A tyrosine on a loop, flanked by helices rich in leucine and alanine, marks the binding site on this target, the NIF system FeS cluster assembly NifU N-terminal domain-containing protein from Alphaproteobacteria. The binder is an 82-residue minibinder. All structures and binding outcomes here are computed from models of the complex, not measured.

Target sequence: MSDDSDLIKLYSARILALAADIPHIGTLETPMGQSSKRAPLCGSTVRVDLTLADGRVADFAQDVKACALGQAAASVVGSHVIGASRAQLQQARDQLAAMLKDNGPVPDAPFDELEVLIPAREYGNRHGSILLSLDATLDAFDQAQNAACA

Starting binder sequence: GLDEILVAIFRKYKGKRKKIIKNLIKYYKKKGKIKELARLIKKVLKKMDEKERKELLTSLGVVLAIFDDDKLDMEFFKALNQ

The binder meets the site mainly with its fourth and fifth helices. Helix 4 lies against the target's Leu7, Ile8, Tyr11, Leu16 and Ala17. Helix 5 runs from Tyr11, past Ala19 and Ala20, to a strand carrying Asp63 and Lys65. Every replacement below is made in the binder.

## Trial 1: Lys78His

With Lys78His, predicted binding improves greatly over the starting design. The lysine, on helix 5, forms a salt bridge with the target's Asp63. Histidine hydrogen-bonds to that aspartate and also rests against the target's Lys65. Its compact ring probably suits both neighbors, offering a polar contact without placing a full positive charge beside another lysine. His78 is carried forward.

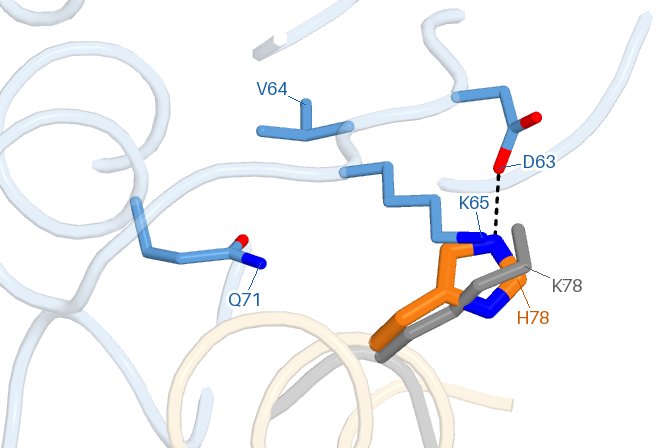
Lys78His near the target's Asp63 and Lys65, with the old side chain gray, the new one orange and target residues blue, as in all close-ups. Throughout, dashed lines are the polar contacts of just the one model drawn; the text counts only contacts that most of the models share.

## Trial 2: His78Phe

When His78Phe is introduced, predicted affinity falls far below that of the best design so far. The variant cannot be placed reliably on the target. Phenylalanine keeps a ring but cannot hydrogen-bond to the target's Asp63, which suggests that this position needs polarity as well as shape. His78 stays.

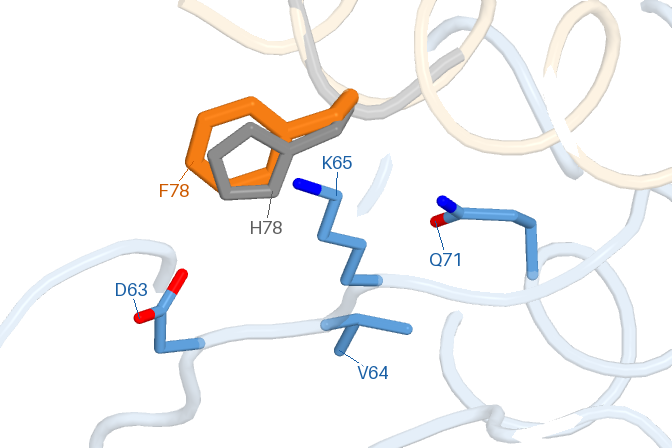
His78Phe beside the target's Asp63, Val64 and Lys65.

## Trial 3: Thr58Leu + Asp73Trp + Met74Val

Binding after Thr58Leu + Asp73Trp + Met74Val is predicted to be worse than that of the best design so far. On helix 4, Leu58 makes fuller contact with the target's Ala13. On helix 5, Val74 preserves the methionine's contacts with the target's Lys65 and Ala66. Trp73 reaches the target's Leu16, Cys67 and Ala68 and hydrogen-bonds to Gln71, but gives up the aspartate's hydrogen bond to Tyr11.

The binder's Leu64 also leaves Tyr11, while its Phe77 trades the target's Ala68 for Ala20. Losing hold of the tyrosine may outweigh the gains, though no replacement can be blamed individually. None is kept.

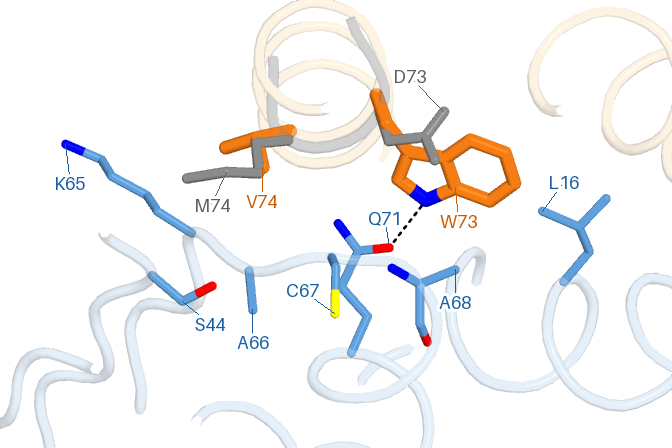
Asp73Trp + Met74Val among the target's Leu16, Lys65, Ala66, Cys67, Ala68 and Gln71.

## Trial 4: Phe77Arg

For Phe77Arg, predicted binding deteriorates sharply. The phenylalanine on helix 5 sits among the target's Leu16, Ala19, Ala68 and Gln71, and with arginine there, no dependable complex emerges. This largely nonpolar hollow probably cannot compensate for burying a charge and losing the ring. Phe77 stays.

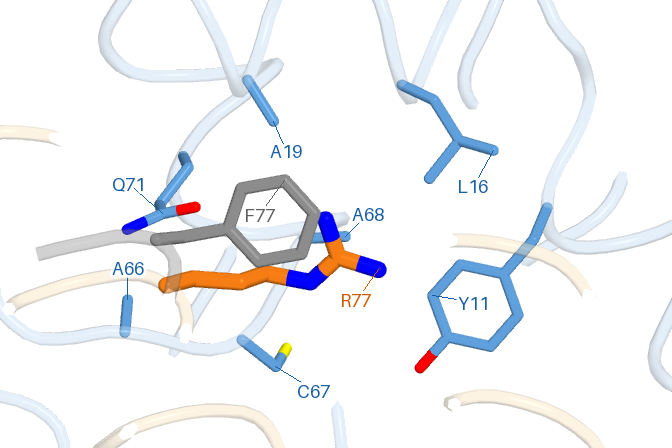
Phe77Arg with the target's Leu16, Ala19, Ala68 and Gln71.

## Trial 5: Leu57Ile + Phe77Ile + Leu80Asn

Introducing Leu57Ile + Phe77Ile + Leu80Asn lowers predicted affinity steeply. The binder's Leu57 covers the target's Leu16 and Ala17, Phe77 fills the neighboring hollow, and Leu80 covers Ala20. The variant has no trustworthy bound position. Altered branching, a smaller side chain and a polar amide could each spoil the fit to this nonpolar surface, and all three are discarded.

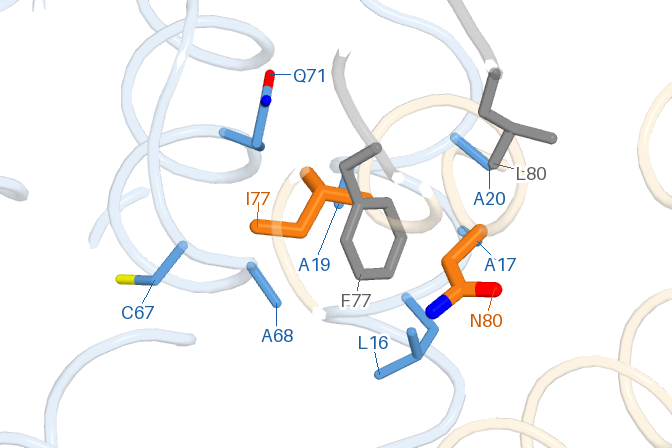
Phe77Ile + Leu80Asn, overlaid on the earlier design's pose, near the target's Leu16, Ala19, Ala20 and Ala68.

## Trial 6: Asp70Ser

After Asp70Ser, predicted binding is on par with that of the best design so far. The aspartate on helix 5 forms a salt bridge with the target's Arg126, whereas serine finds no lasting partner. The bridge therefore seems to contribute little, as is common for ion pairs exposed to water. With no gain from the change, Asp70 stays.

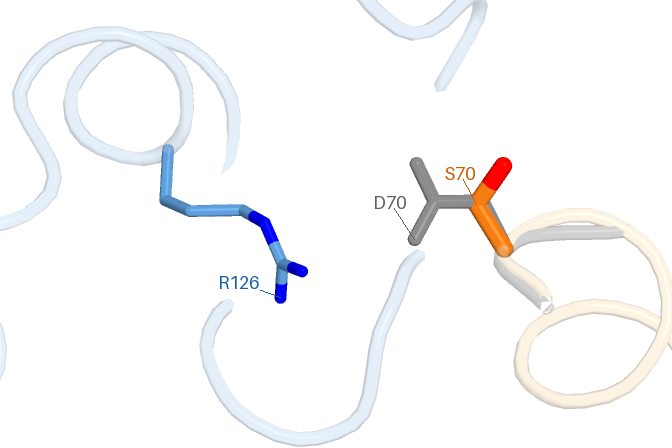
Asp70Ser and the target's Arg126.

## Trial 7: Thr58Phe + Asp73Tyr + Asn81Tyr

With Thr58Phe + Asp73Tyr + Asn81Tyr, predicted binding weakens greatly. Before the change, the binder's Thr58 grazes the target's Ala13, and Asp73 hydrogen-bonds to Tyr11. Asn81, at the end of helix 5, hydrogen-bonds to the target's backbone at Ala19, Asp21 and Ile22. Afterward, the binder's placement is uncertain. The large rings may crowd the interface or disrupt those bonds, but their effects cannot be separated. The set is dropped.

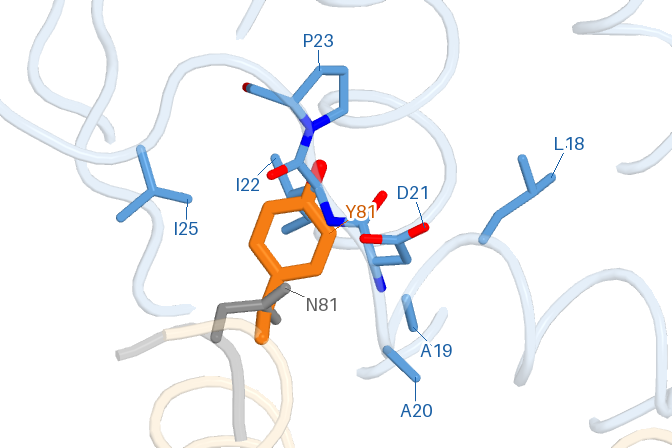
Asn81Tyr, overlaid on the earlier design's pose, beside the target's Ala19, Asp21, Ile22 and Ile25.

## Trial 8: Leu60Met + Ala65Glu + Gln82Leu

When Leu60Met + Ala65Glu + Gln82Leu goes into the binder, predicted affinity drops a long way. Leu60 only brushes the target's Leu16, as the terminal Gln82 does Ile25 and Asp63. The binder's Ala65, on helix 4, nestles against the target's Leu7, Ile8 and Tyr11. No convincing complex is found for the variant. A charged glutamate on that nonpolar patch is a plausible cause, although it is not tested alone. None is retained.

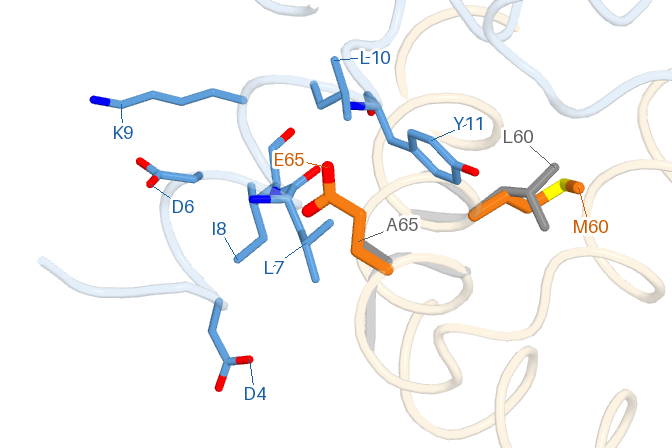
Ala65Glu + Leu60Met, overlaid on the earlier design's pose, near the target's Leu7, Ile8 and Tyr11.

## Trial 9: Gly61Asp

Binding after Gly61Asp is predicted to be far worse than that of the best design so far. The glycine on helix 4 makes only glancing contact with the target's Tyr11 and Leu16, yet the aspartate variant settles into no reliable position. Glycine may let the helix approach closely, leaving little room for a side chain, particularly a charged one. Gly61 stays.

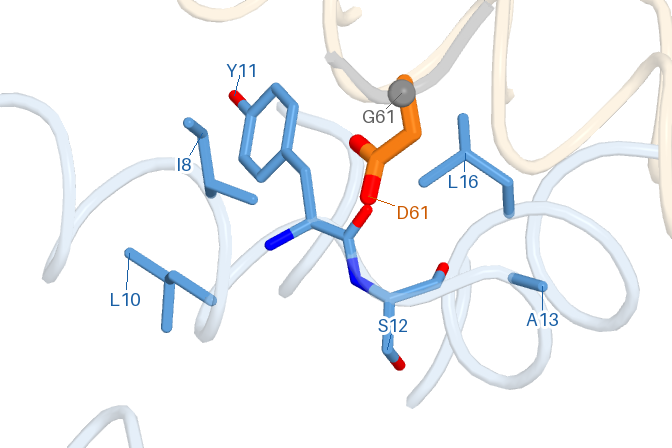
Gly61Asp, overlaid on the earlier design's pose, facing the target's Tyr11 and Leu16.

## Trial 10: Asp73Glu

For Asp73Glu, predicted binding improves. Glutamate keeps the hydrogen bond and close contact with the target's Tyr11, while also reaching Cys67 and hydrogen-bonding to the backbone of Ala68. Its extra methylene group apparently lets it link these two parts of the site. The gain comes even though the binder's Leu64 and Ala65 lose contact with Tyr11, and Phe77 with Leu16. Glu73 is carried forward.

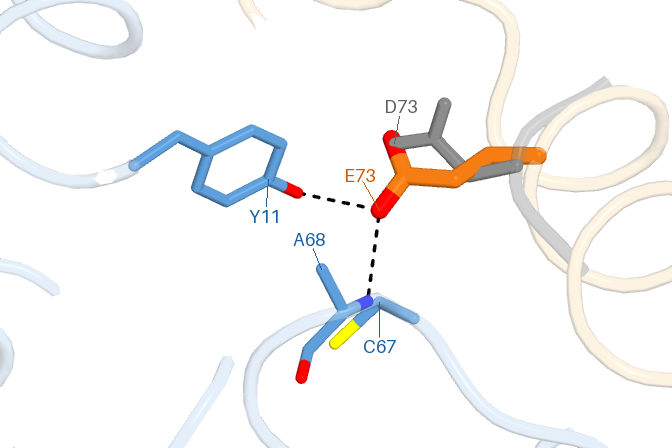
Asp73Glu with the target's Tyr11, Cys67 and Ala68.

## Trial 11: Ile66Gly + Met74Ile + His78Lys

Introducing Ile66Gly + Met74Ile + His78Lys cuts predicted affinity severely. The binder's Ile66 just skims the target's Asp4, Met74 lies across Gly43, Ser44, Lys65 and Ala66, and His78 engages Asp63 and Lys65. The variant's position on the target is unresolved. Restoring lysine undoes the gain of trial 1, while glycine may loosen helix 4 and branched isoleucine may fit less well than flexible methionine. The set is rejected.

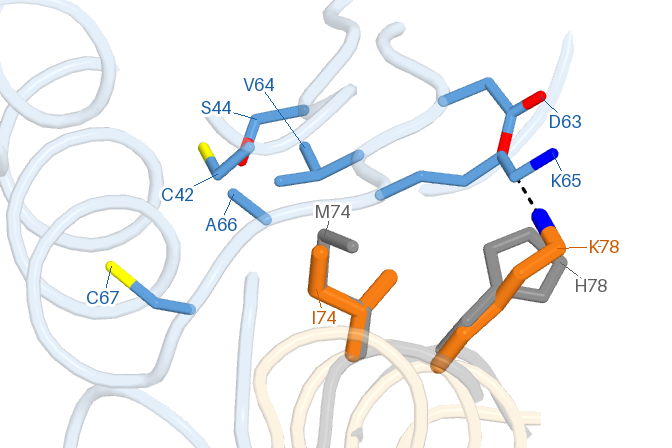
Met74Ile + His78Lys beside the target's Ser44, Asp63, Lys65 and Ala66.

## Trial 12: Arg17Ile + Ala65Val + Lys71Glu

After Arg17Ile + Ala65Val + Lys71Glu, predicted binding is better than that of the best design so far. The binder's Ala65 touches only the target's Leu7 at this stage, whereas valine also reaches Ile8 and Tyr11. On helix 5, Lys71 has no stable partner, but glutamate forms a salt bridge with the target's Lys65. Position 17, on helix 2, makes no persistent contact either way. Fuller nonpolar packing and complementary charge could both help, and all three replacements are carried forward.

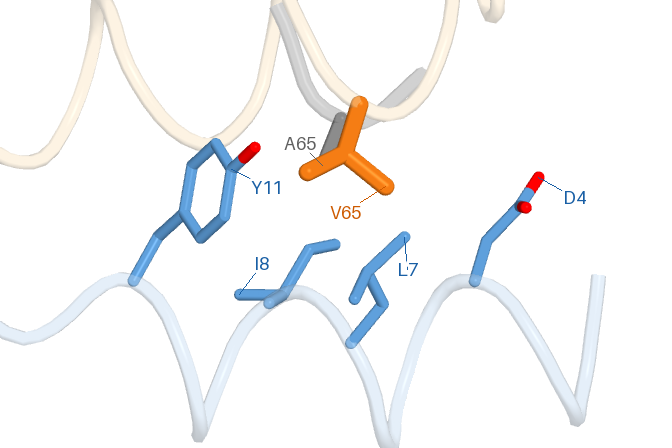
Ala65Val with the target's Asp4, Leu7, Ile8 and Tyr11.

## Trial 13: Lys16Glu + Lys54Glu + Leu80Met

With Lys16Glu + Lys54Glu + Leu80Met, predicted binding remains essentially unchanged. The binder's loop position 16 stays off the interface, position 54 on helix 4 still touches the target's Ala13, and methionine covers Ala20 as leucine does. The binder's Lys42 gains a hydrogen bond to the Ala20 backbone and Phe77 regains the target's Leu16, without evident net benefit. The set is not adopted.

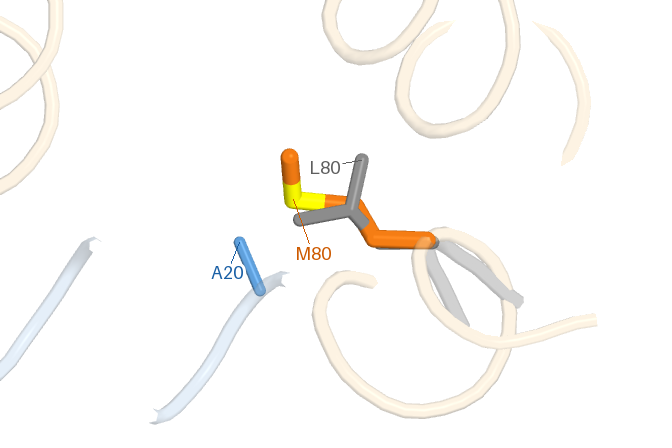
Leu80Met beside the target's Ala20.

## Trial 14: Lys18Glu + Ala38Gly + Leu80Met

When Lys18Glu + Ala38Gly + Leu80Met is introduced, predicted affinity rises. Positions 18 and 38, on helices 2 and 3, have no sustained contact with the target before or after, and Met80 again covers the target's Ala20. The binder's Lys42 gains both the hydrogen bond to the Ala20 backbone and a salt bridge with Asp21, while Leu57 extends to Ala13.

Because Leu80Met also appears in the neutral trial 13, it cannot simply be given the credit. A subtle shift of the helices is possible, but the contacts do not establish the cause. All three replacements are kept.

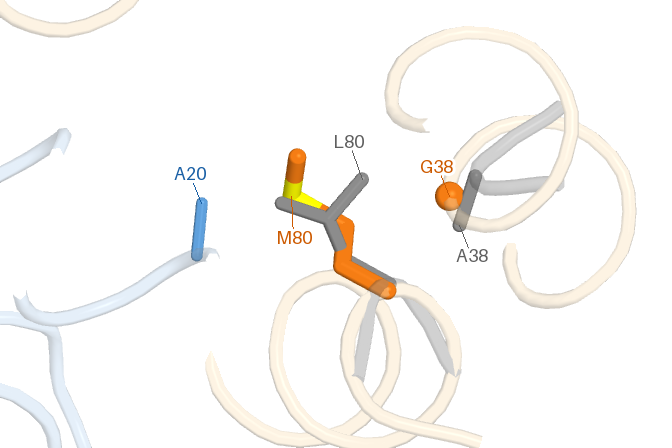
Leu80Met + Ala38Gly, shown with the target's Ala20.

## Trial 15: Val65Ala + Glu71Lys + Glu73Gly

Binding after Val65Ala + Glu71Lys + Glu73Gly is predicted to be much worse than that of the best design so far. Alanine retains the target's Leu7 and Ile8 but loses Asp4 and Tyr11. Lys71 forfeits the salt bridge with the target's Lys65, and Gly73 loses the links to Tyr11, Cys67 and Ala68. The binder's Met74 also slips off Ser44 and Lys65. A renewed salt bridge from its Asp70 to the target's Arg126 does not compensate. The result supports the value of the three displaced residues as a group, and they stay.

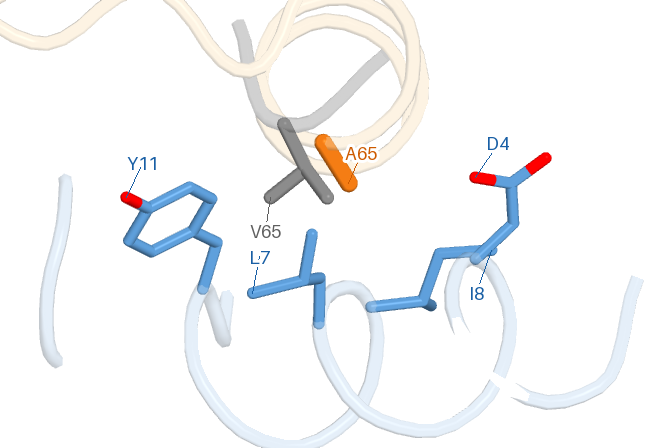
Val65Ala near the target's Asp4, Leu7, Ile8 and Tyr11.

## Trial 16: Glu75Asp

For Glu75Asp, predicted binding holds about level. Glutamate on helix 5 makes marginal contact with the target's Lys65, whereas aspartate forms a salt bridge with it. That lysine already pairs with the binder's Glu71, so another acidic partner may add little. Glu75 stays.

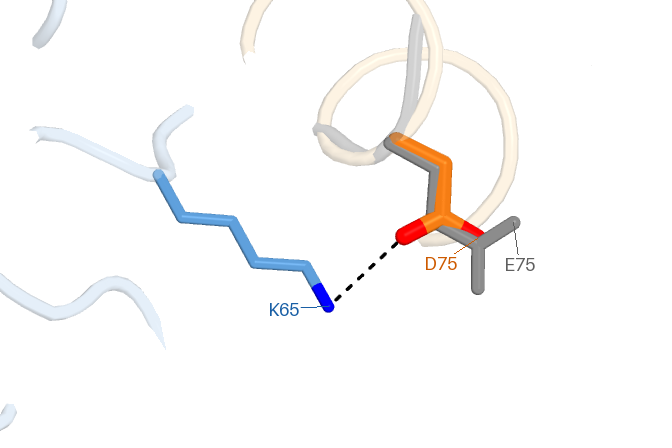
Glu75Asp beside the target's Lys65.

## What the target wants

The best design overall comes from trial 14 and carries Arg17Ile + Lys18Glu + Ala38Gly + Ala65Val + Lys71Glu + Asp73Glu + His78 in place of lysine + Leu80Met. It is predicted to bind far better than the starting design, and its interface is modelled with confidence.

Final binder sequence: GLDEILVAIFRKYKGKIEKIIKNLIKYYKKKGKIKELGRLIKKVLKKMDEKERKELLTSLGVVLVIFDDDELEMEFFHAMNQ

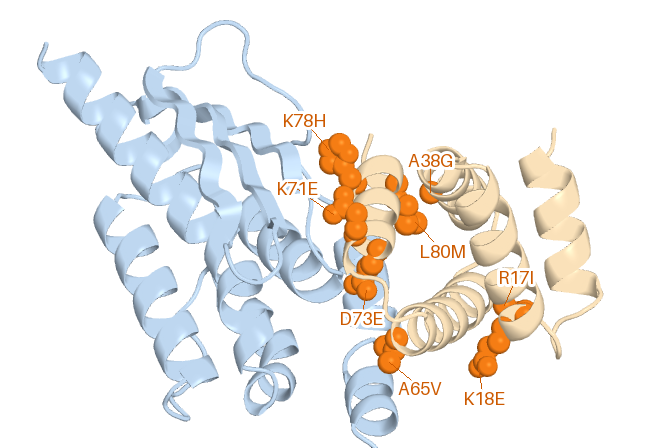
The final complex, with the target pale blue, the binder pale orange and the side chains that differ from the start as orange spheres.

The predictions favor a close-fitting nonpolar center. The binder's Phe77 fills the hollow formed by the target's Leu16, Ala19, Ala68 and Gln71, flanked by Leu57 and by methionine or leucine at position 80. Along helix 4, Gly61 appears to allow a close approach, and Val65 covers the target's Leu7, Ile8 and Tyr11.

Around this center, the predictions favor polar side chains of the right reach. The clearest cases, each tested alone, are His78 against the target's Asp63 and Lys65, and Glu73 between the target's Tyr11 and the Ala68 backbone. The binder's Met74 on the strands, Asn81 on the target's backbone, and the salt bridges from Glu71 and Lys42 complete the modelled interface, though their individual worth is untested.

The predictions argue against arginine at binder position 77, aspartate at 61 and phenylalanine at 78. Less certainly, they disfavor charge at 65 and either large rings or glycine at 73. Salt bridges alone are a poor guide, since removing one at position 70 or adding one at 75 leaves predicted binding about the same.